Designing a nanobody against an Acinetobacter Imm45 family immunity protein

How do you grip a surface where aromatic and aliphatic side chains lie among charges and exposed backbone? Covering the oily groups is favourable, but any polar group stripped of water along the way needs a new partner. This is the problem posed by our site on the target, an Imm45 family immunity protein from Acinetobacter, possibly a single domain of it.

Target sequence: MNWSKLVDNPNIRIQRGMLFKFEKKYPFKEEVIMMTCEEGFNPFGLGLISLTGAQAGDNMYTLFPNEATRNGLMSKSLIENWNEWVYPNCNINEVMIHEGLSAHEL

Starting nanobody: QVQLQESGGGLVQAGGSLRLSCAASGSIASAIRVGWYRQAPGKQREFVAISINRYIFYAGSVKGRFTISRDNAKNTVYLQMNSLEPEDTAVYYCNVADPFDSYWGQGTQVTVSA

The two are predicted to dock like this:
């Protein structure tokens, strides 16, 4: 997979199927991968579903605010609001983004 | 490792109210997702109320009667249950989650008599 730092990509539109990878360091190093997913009953709804770990395949982990998604969610907005929307205990400079999986990568 | 303990359950008449509490043994401030679930005898566990980020969702059967809230300073999640019906009888479980960890309580029995 071709991962790059989210903070190095501040001017892209966040689209369904994009992946995010980030980690906690305490008490143990642990990594999670999440995917941008549409919320089916909200016409502009976007959020993250976990692909790995104990919550893999569960309901939407988080939902981005409609005011952020109504005209397309830009990565800079996600960067600025990561702590409130996703997880306050990670370093935003260590969050990785990927454009999405293709079948040949599995 | 966070441990959760529910309290506030018990026997109540239909139309009555209960307030459930879920006390956490450690900080829940990083938890984006908190929720209440219930399981009646012979049924699967079902969602009751979930707080995700700034959104709150309720099961249709409890909407307008139940209110989820939390107090991060007290490391506690709450469920205010009003206008209780016999169909609300179940063991109620709280759940707290961040991206890496999901924690469940042992449950508290709520019994609503006709």
């Amino acid at each position: 997979m071709n991962w790059s730092k989210l903070v190095d990509n501040p001017n892209i539109r966040i689209q369904r199927g994009m992946l995010f990878k980030f980690e906690k360091k305490y008490p143990f190093k642990e990594e999670v991968i999440m995917m941008t997913c549409e919320e089916g009953f909200n016409p502009f709804g976007l959020g993250l579903i976990s692909l790995t770990g104990a919550q893999a395949g569960d309901n939407m982990y988080t939902l981005f605010p409609n005011e952020a998604t109504r005209n397309g969610l830009m990565s800079k907005s996600l960067i600025e609001n990561w702590n409130e929307w996703v997880y306050p205990n990670c370093n935003i400079n260590e969050v990785m983004i990927h454009e999405g999986l293709s079948a040949h990568e599995l | 490792q966070v441990q959760l303990q529910e309290s506030g359950g018990g026997l109540v008449q239909a139309g009555g109210s209960l307030r459930l509490s879920c006390a956490a043994s450690g900080s829940i401030a990083s938890a984006i997702r908190v929720g209440w679930y219930r399981q009646a005898p012979g049924k699967q566990r079902e969602f009751v109320a979930i707080s995700i980020n700034r959104y709150i969702f309720y099961a249709g059967s409890v909407k307008g009667r139940f209110t989820i809230s939390r107090d991060n300073a007290k490391n506690t999640v709450y469920l205010q249950m009003n206008s209780l019906e016999p169909e609300d009888t179940a063991v109620y479980y709280c759940n707290v989650a961040d991206p890496f960890d999901s924690y469940w309580g042992q449950g508290t029995q709520v019994t609503v008599s006709a």

Every structure and binding effect here is inferred by computation rather than measured. Numbering runs sequentially along each chain, without an antibody scheme, and the nanobody's binding loops are CDR1, CDR2 and CDR3. Each step makes substitutions in the baseline, the best binder so far.

Step 1. Binder N53, in CDR2, rests against target W85 and hydrogen-bonds to the backbone of L63. What is your best estimate: does N53Y strengthen, weaken or preserve binding? Result: Strengthens it, by this prediction, and N53Y enters the baseline. The tyrosine lies against target P65, E84 and W85, hydrogen-bonding to E84 and W85. A broad ring with a polar tip probably fills this spot well enough to offset its neighbours' losses, including binder R54's salt bridge to target E84.

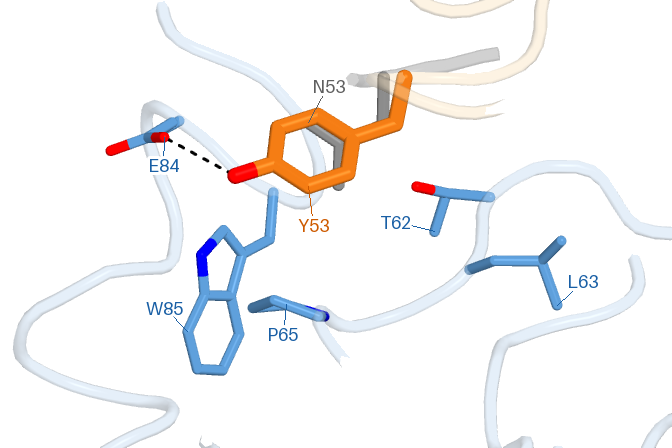
N53Y beside target P65, E84 and W85, with the old side chain gray, the new one orange and target residues blue. Dashes in these pictures mark polar contacts in a single prediction; the text goes by what most predictions agree on, which may be fewer bonds.

Step 2. Binder Y55, in CDR2, touches target L63 and hydrogen-bonds to the backbone of F64 and N66. What does Y55H do to the strength of the complex? Result: Weakens it, in the model, so Y55 stays. Histidine still meets L63 but loses the hydrogen bonds, perhaps because it is too short.

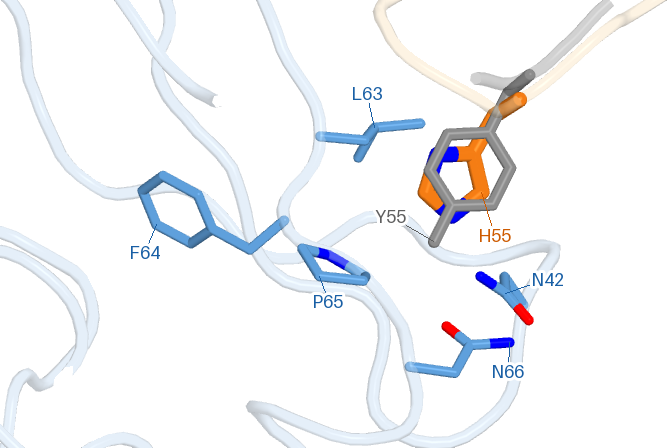
Y55H with target L63, F64 and N66.

Step 3. Besides Y55, take binder S30 in CDR1, which touches target P88, and binder P99 in CDR3, nestled among target F22, M34, Y61 and Y87. How do you rate S30T+Y55F+P99M: better binder, worse binder or equivalent? Result: A far worse binder, as predicted, and the baseline stands. The variant cannot be placed reliably on the target, so its contacts are unknown and no single substitution takes the blame.

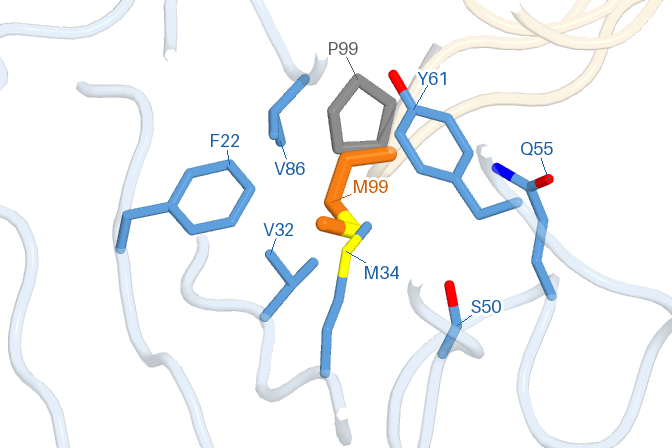
P99M overlaid on the baseline pose, among target F22, M34 and Y61.

Step 4. Binder Y53 lies against target P65, E84 and W85. In CDR3, binder D98 hydrogen-bonds through its backbone to target Q55, and binder P99 occupies its hydrophobic patch. Does Y53W+D98E+P99L favour binding or disfavour it? Result: Strongly disfavours it, by calculation, and we keep none of it. No trustworthy arrangement of the complex emerges. Losing proline's rigidity could matter, but the other substitutions cloud that inference.

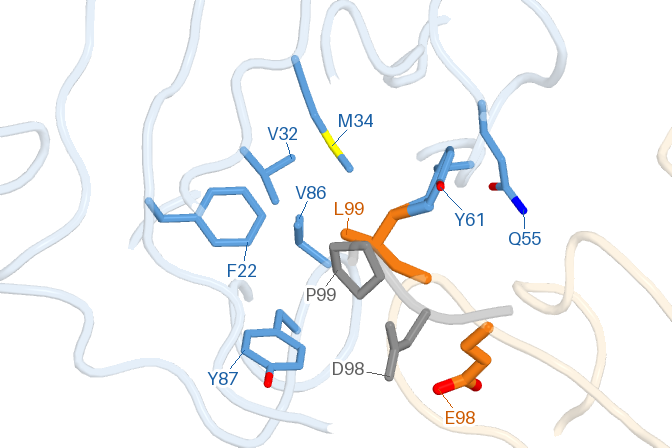
P99L and D98E with target F22, M34, Q55, Y61 and Y87.

Step 5. Binder I32, in CDR1, contacts target Y61, T62 and V86. True or false: would the I32L variant outperform the baseline? Result: True, it is predicted to bind better, and we carry it forward. Leucine meets target Y61, W85 and V86, while the backbones of binder L32 and S30 gain hydrogen bonds to target Y61. Moving the side chain's branch outward may let the loop settle more comfortably.

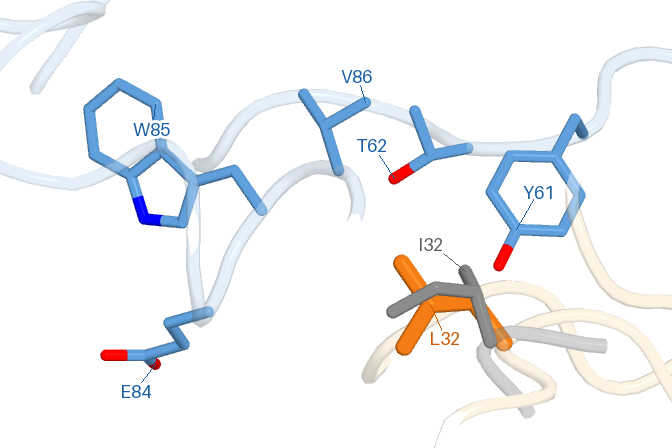
I32L with target Y61, T62, W85 and V86.

Step 6. Return to binder Y55, against target L63 and bonded to the backbone of F64 and N66. Is binding better after Y55K, or not? Result: Better, yes, in the model, and K55 joins the baseline. Lysine still touches target L63 and hydrogen-bonds to N66, and it adds a salt bridge to E39. Its long chain apparently stands in for the ring while delivering a complementary charge.

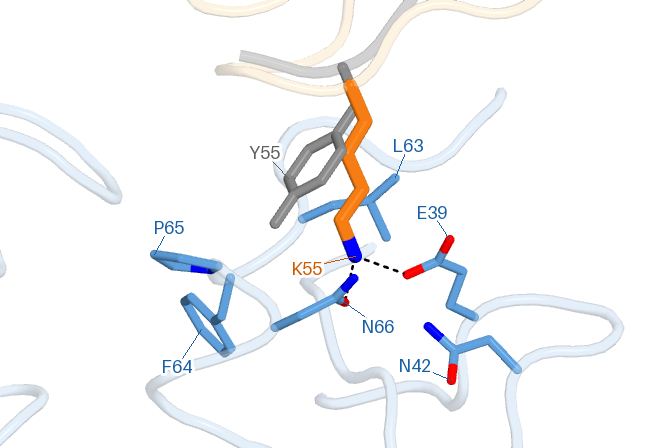
Y55K with target E39, L63 and N66.

Step 7. Binder L32 sits against target Y61, W85 and V86. Would you estimate that L32I strengthens, weakens or preserves binding? Result: Weakens it, by this estimate, so leucine remains. Isoleucine touches target Y61, T62 and W85, but binder positions 30 and 32 lose their backbone bonds to Y61. This supports the idea that side-chain shape tunes how the loop sits.

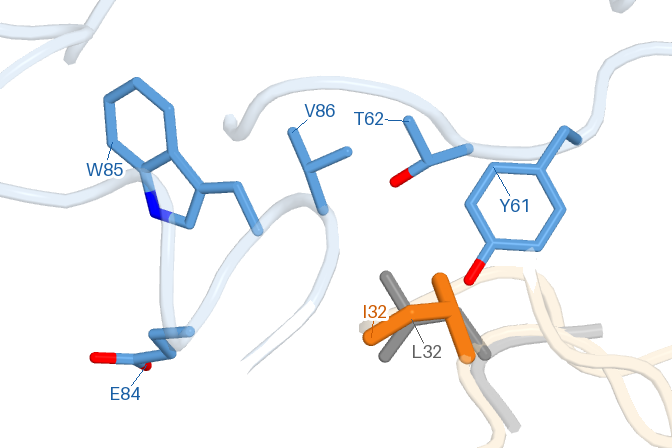
L32I with target Y61, T62 and W85.

Step 8. Binder P99 contacts target F22, M34, Y61 and Y87, and its backbone bonds to Q55. What does P99F do to the strength of the complex? Result: Weakens it greatly, the prediction says, and proline stays. There is no dependable structure to inspect. Phenylalanine may be too bulky here, or the loop may need proline's constraint.

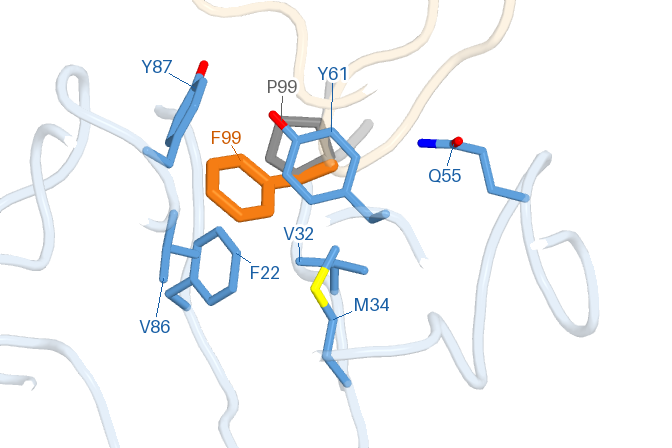
P99F overlaid on the baseline pose, among target F22, M34, Y61 and Y87.

Step 9. Binder S30 touches target Y87 and P88 and bonds to Y61. In CDR2, binder I52 covers target M60, T62 and L63, and binder F57 also meets L63. Is S30K+I52V+F57Y a better binder, a worse one or equivalent? Result: Far worse, as computed, and it is dropped. Binder Y57 gains a hydrogen bond to target E39, but the valine loses target M60, and CDR1 loses its backbone bonds to target Y61. Those losses plausibly outweigh the gain.

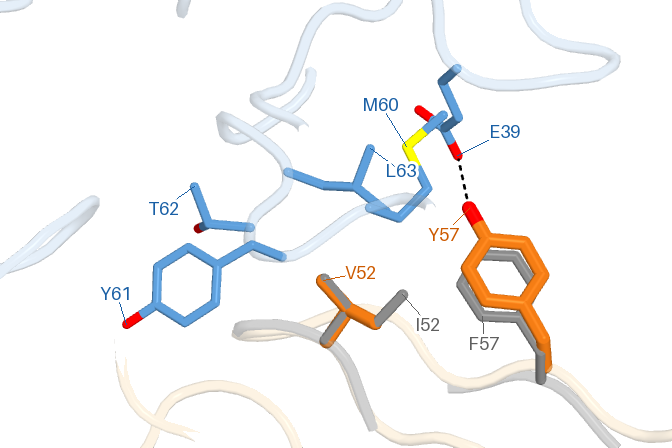
I52V and F57Y with target E39, M60, T62 and L63.

Step 10. Binder L32 contacts target Y61, W85 and V86. In CDR3, binder A97 grazes target Q55 and Y61, while binder D101 pairs with target K24 close to the like-charged E30. Does L32P+A97L+D101T favour binding or disfavour it? Result: Heavily disfavours it, in the model, leaving the baseline unchanged. The binder's placement is too uncertain to give contacts. Proline's missing backbone NH and the removal of aspartate's charge are both possible causes.

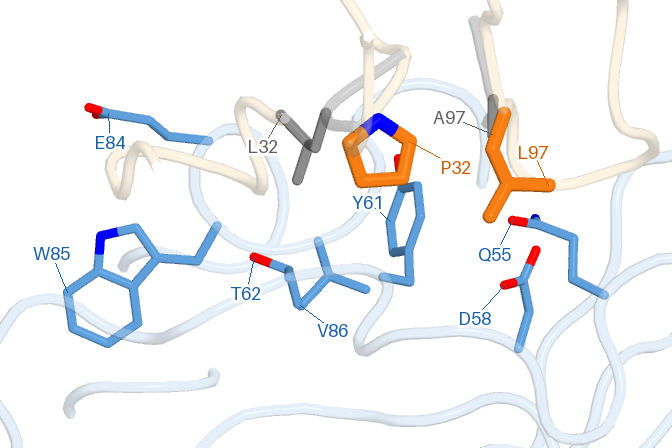
L32P and A97L overlaid on the baseline pose, near target Q55, Y61, W85 and V86.

Step 11. Binder R33, in CDR1, forms a salt bridge with target D58 and hydrogen-bonds to Q55 and the backbone of N59. True or false: would R33K outperform the baseline? Result: False, the two are predicted roughly to tie, and R33 is retained. Lysine keeps the D58 and N59 interactions, trading Q55 for target M60 and Y61. The shared positive charge may be what counts.

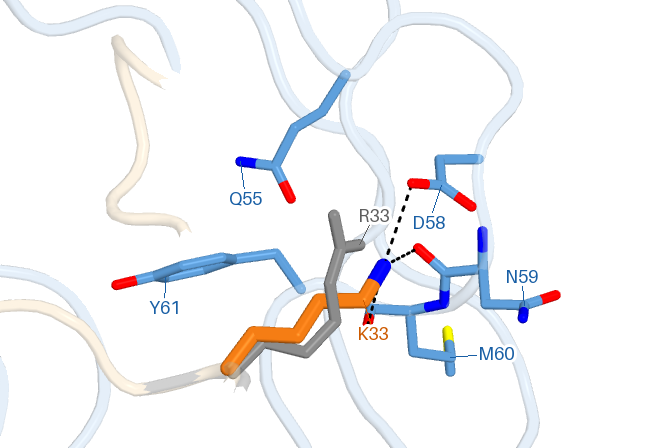
R33K with target Q55, D58, N59 and M60.

Step 12. Binder Y53 covers target P65, E84 and W85, with a hydrogen bond to E84. Is binding better after Y53W alone, or not? Result: Not. It is predicted to be far worse, so tyrosine stays. Tryptophan touches the same residues and bonds to the E84 backbone instead. So small a change in contacts does not explain so large a drop.

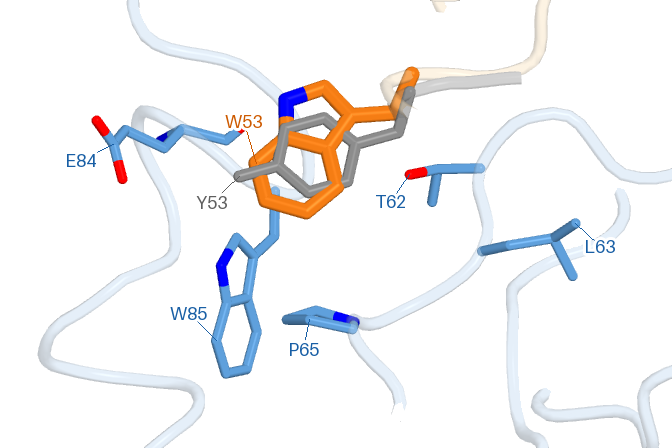
Y53W with target P65, E84 and W85.

Step 13. Binder S30 touches target Y87 and P88, and its backbone bonds to Y61. What is your estimate for S30Y: is binding strengthened, weakened or preserved? Result: About preserved, by this estimate, and we keep serine. Tyrosine retains the backbone bond and leans on target P88 and N89. A bond made by the main chain can evidently survive some very different side chains, which may explain the tie.

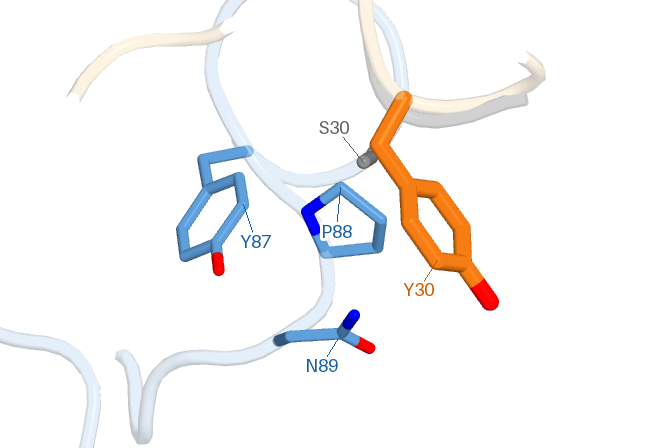
S30Y with target Y87, P88 and N89.

Step 14. Binder I50, in CDR2, touches target N59, and binder D98 bonds to target Q55. Binder F100, in CDR3, lies among target F22, E23, K24, E30, E31, V32 and Y87. What does I50L+D98S+F100W do to the strength of the complex? Result: Nothing notable is predicted, and the baseline holds. The tryptophan gains hydrogen bonds to the target backbone at E30, E31 and A54, while binder L50 and S98 hardly reach the target. Gains and losses may cancel.

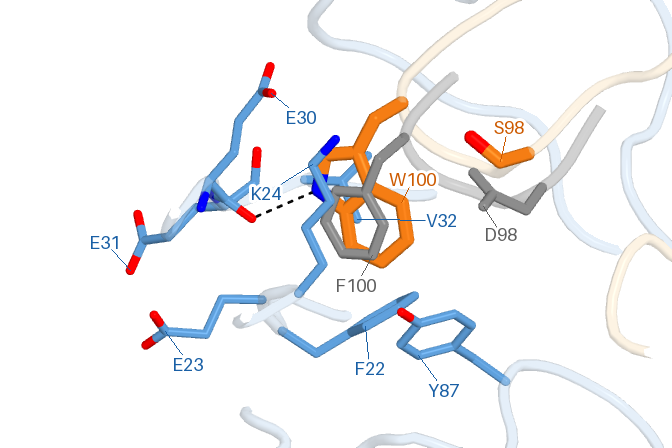
F100W and D98S with target F22, K24, E30, E31 and Y87.

Step 15. Recall that binder S30 meets target Y61, Y87 and P88, binder I52 covers target M60, T62 and L63, and binder A97 skims target Q55 and Y61. How do you evaluate S30R+I52L+A97P: better, worse or equivalent? Result: A much worse binder, by prediction, and it is set aside. The proline rests on target Q55, but the arginine and leucine make only glancing contact, and binder L32 loses target Y61. CDR1 and CDR2 seem less well seated, though we cannot say which substitution is responsible.

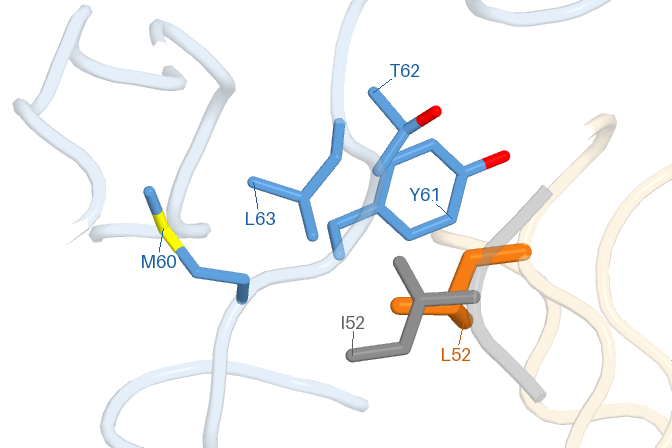
I52L with target M60, Y61, T62 and L63.

Step 16. Binder F100 sits in a pocket that includes the target's aromatic F22 and Y87. Does F100L favour binding or disfavour it? Result: Disfavours it, as modelled, so F100 remains. Leucine keeps target K24, E30 and V32 but shifts toward T52 and G53, leaving both rings. New backbone bonds to target A54 and Q55 apparently do not repay the lost aromatic packing.

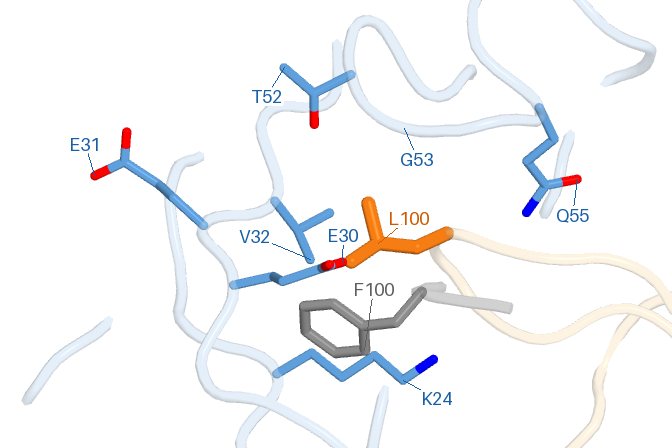
F100L with target K24, E30, V32, T52 and G53.

Step 17. The same binder F100 also touches the target's acidic E23, E30 and E31. True or false: would F100Y outperform the baseline? Result: False, it is expected to underperform, and we keep phenylalanine. Tyrosine holds the aromatic contacts and bonds to the backbone of target E23, but loses E30 and E31. Accommodating the hydroxyl may pull the ring from its best position.

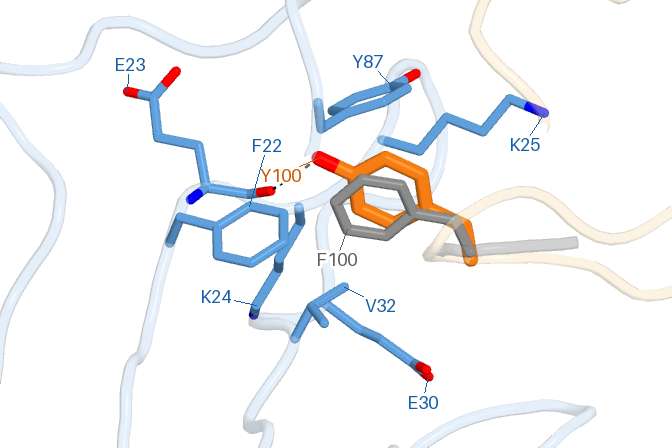
F100Y with target F22, E23, K24, V32 and Y87.

Step 18. Binder A97 only brushes target Q55 and Y61. Is binding better after A97Y, or not? Result: Not. The computed binding is worse, and alanine stays. Tyrosine presses against both residues, but binder R33 and D98 lose their hydrogen bonds to target Q55. The added bulk probably disturbs this polar network.

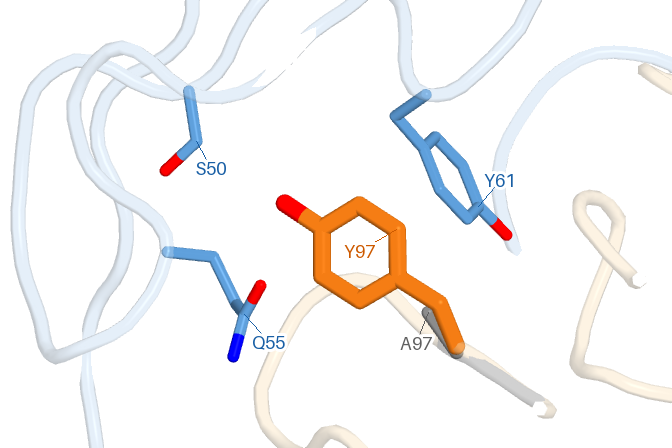
A97Y with target S50, Q55 and Y61.

Step 19. Binder L32 contacts target Y61, W85 and V86, and binder R33 engages target Q55, D58 and N59. In CDR2, binder R54 forms salt bridges with target E67 and E84. Would you estimate that L32F+R33K+R54Q strengthens, weakens or preserves binding? Result: Strengthens it, by this prediction, and the variant becomes the baseline. The phenylalanine meets target Y87, the lysine keeps the D58 salt bridge, and the glutamine merely grazes P65. CDR1 rearranges, bringing binder A29, S30 and A31 to target P88, E84 and W85, respectively. That new fit may outweigh the lost salt bridges, but the credit belongs to the combination.

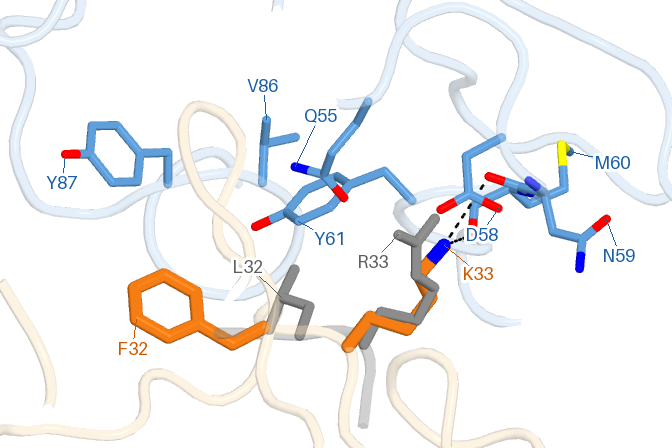
R33K and L32F with target D58, N59, Y61 and Y87.

The best design overall carries I32F+R33K+N53Y+R54Q+Y55K relative to the start. It is predicted to bind far better than the starting nanobody, with a confidently modelled interface.

Final nanobody: QVQLQESGGGLVQAGGSLRLSCAASGSIASAFKVGWYRQAPGKQREFVAISIYQKIFYAGSVKGRFTISRDNAKNTVYLQMNSLEPEDTAVYYCNVADPFDSYWGQGTQVTVSA

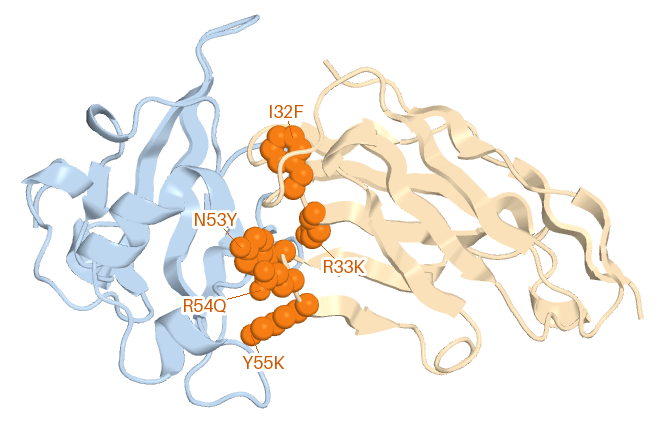
The whole final complex, with the target pale blue, the binder pale orange and side chains that differ from the start as orange spheres.

So what does this target want? In the binder's CDR3, the predictions favour proline at 99, against target F22, M34, Y61 and Y87, and phenylalanine in the adjoining pocket at 100, where tryptophan ties only as part of a combination. They prefer a small residue at 97. Binder D98 and D101 keep their links to target Q55 and K24, though neither is tested alone.

In CDR2, the predictions favour tyrosine at 53, against target P65, E84 and W85, and lysine at 55, reaching target E39, with binder I52 and F57 covering target L63. In CDR1, either arginine or lysine at 33 supplies a positive charge facing target D58. Leucine is preferred to isoleucine at 32, and phenylalanine does well there alongside K33 and Q54.

The predictions disfavour enlarging binder Y53 to tryptophan or A97 to tyrosine, placing histidine at 55, using leucine or tyrosine at 100, and every tested variant that replaces P99. Judge each new contact by what it displaces, since on this surface added bulk often costs more predicted binding than it brings.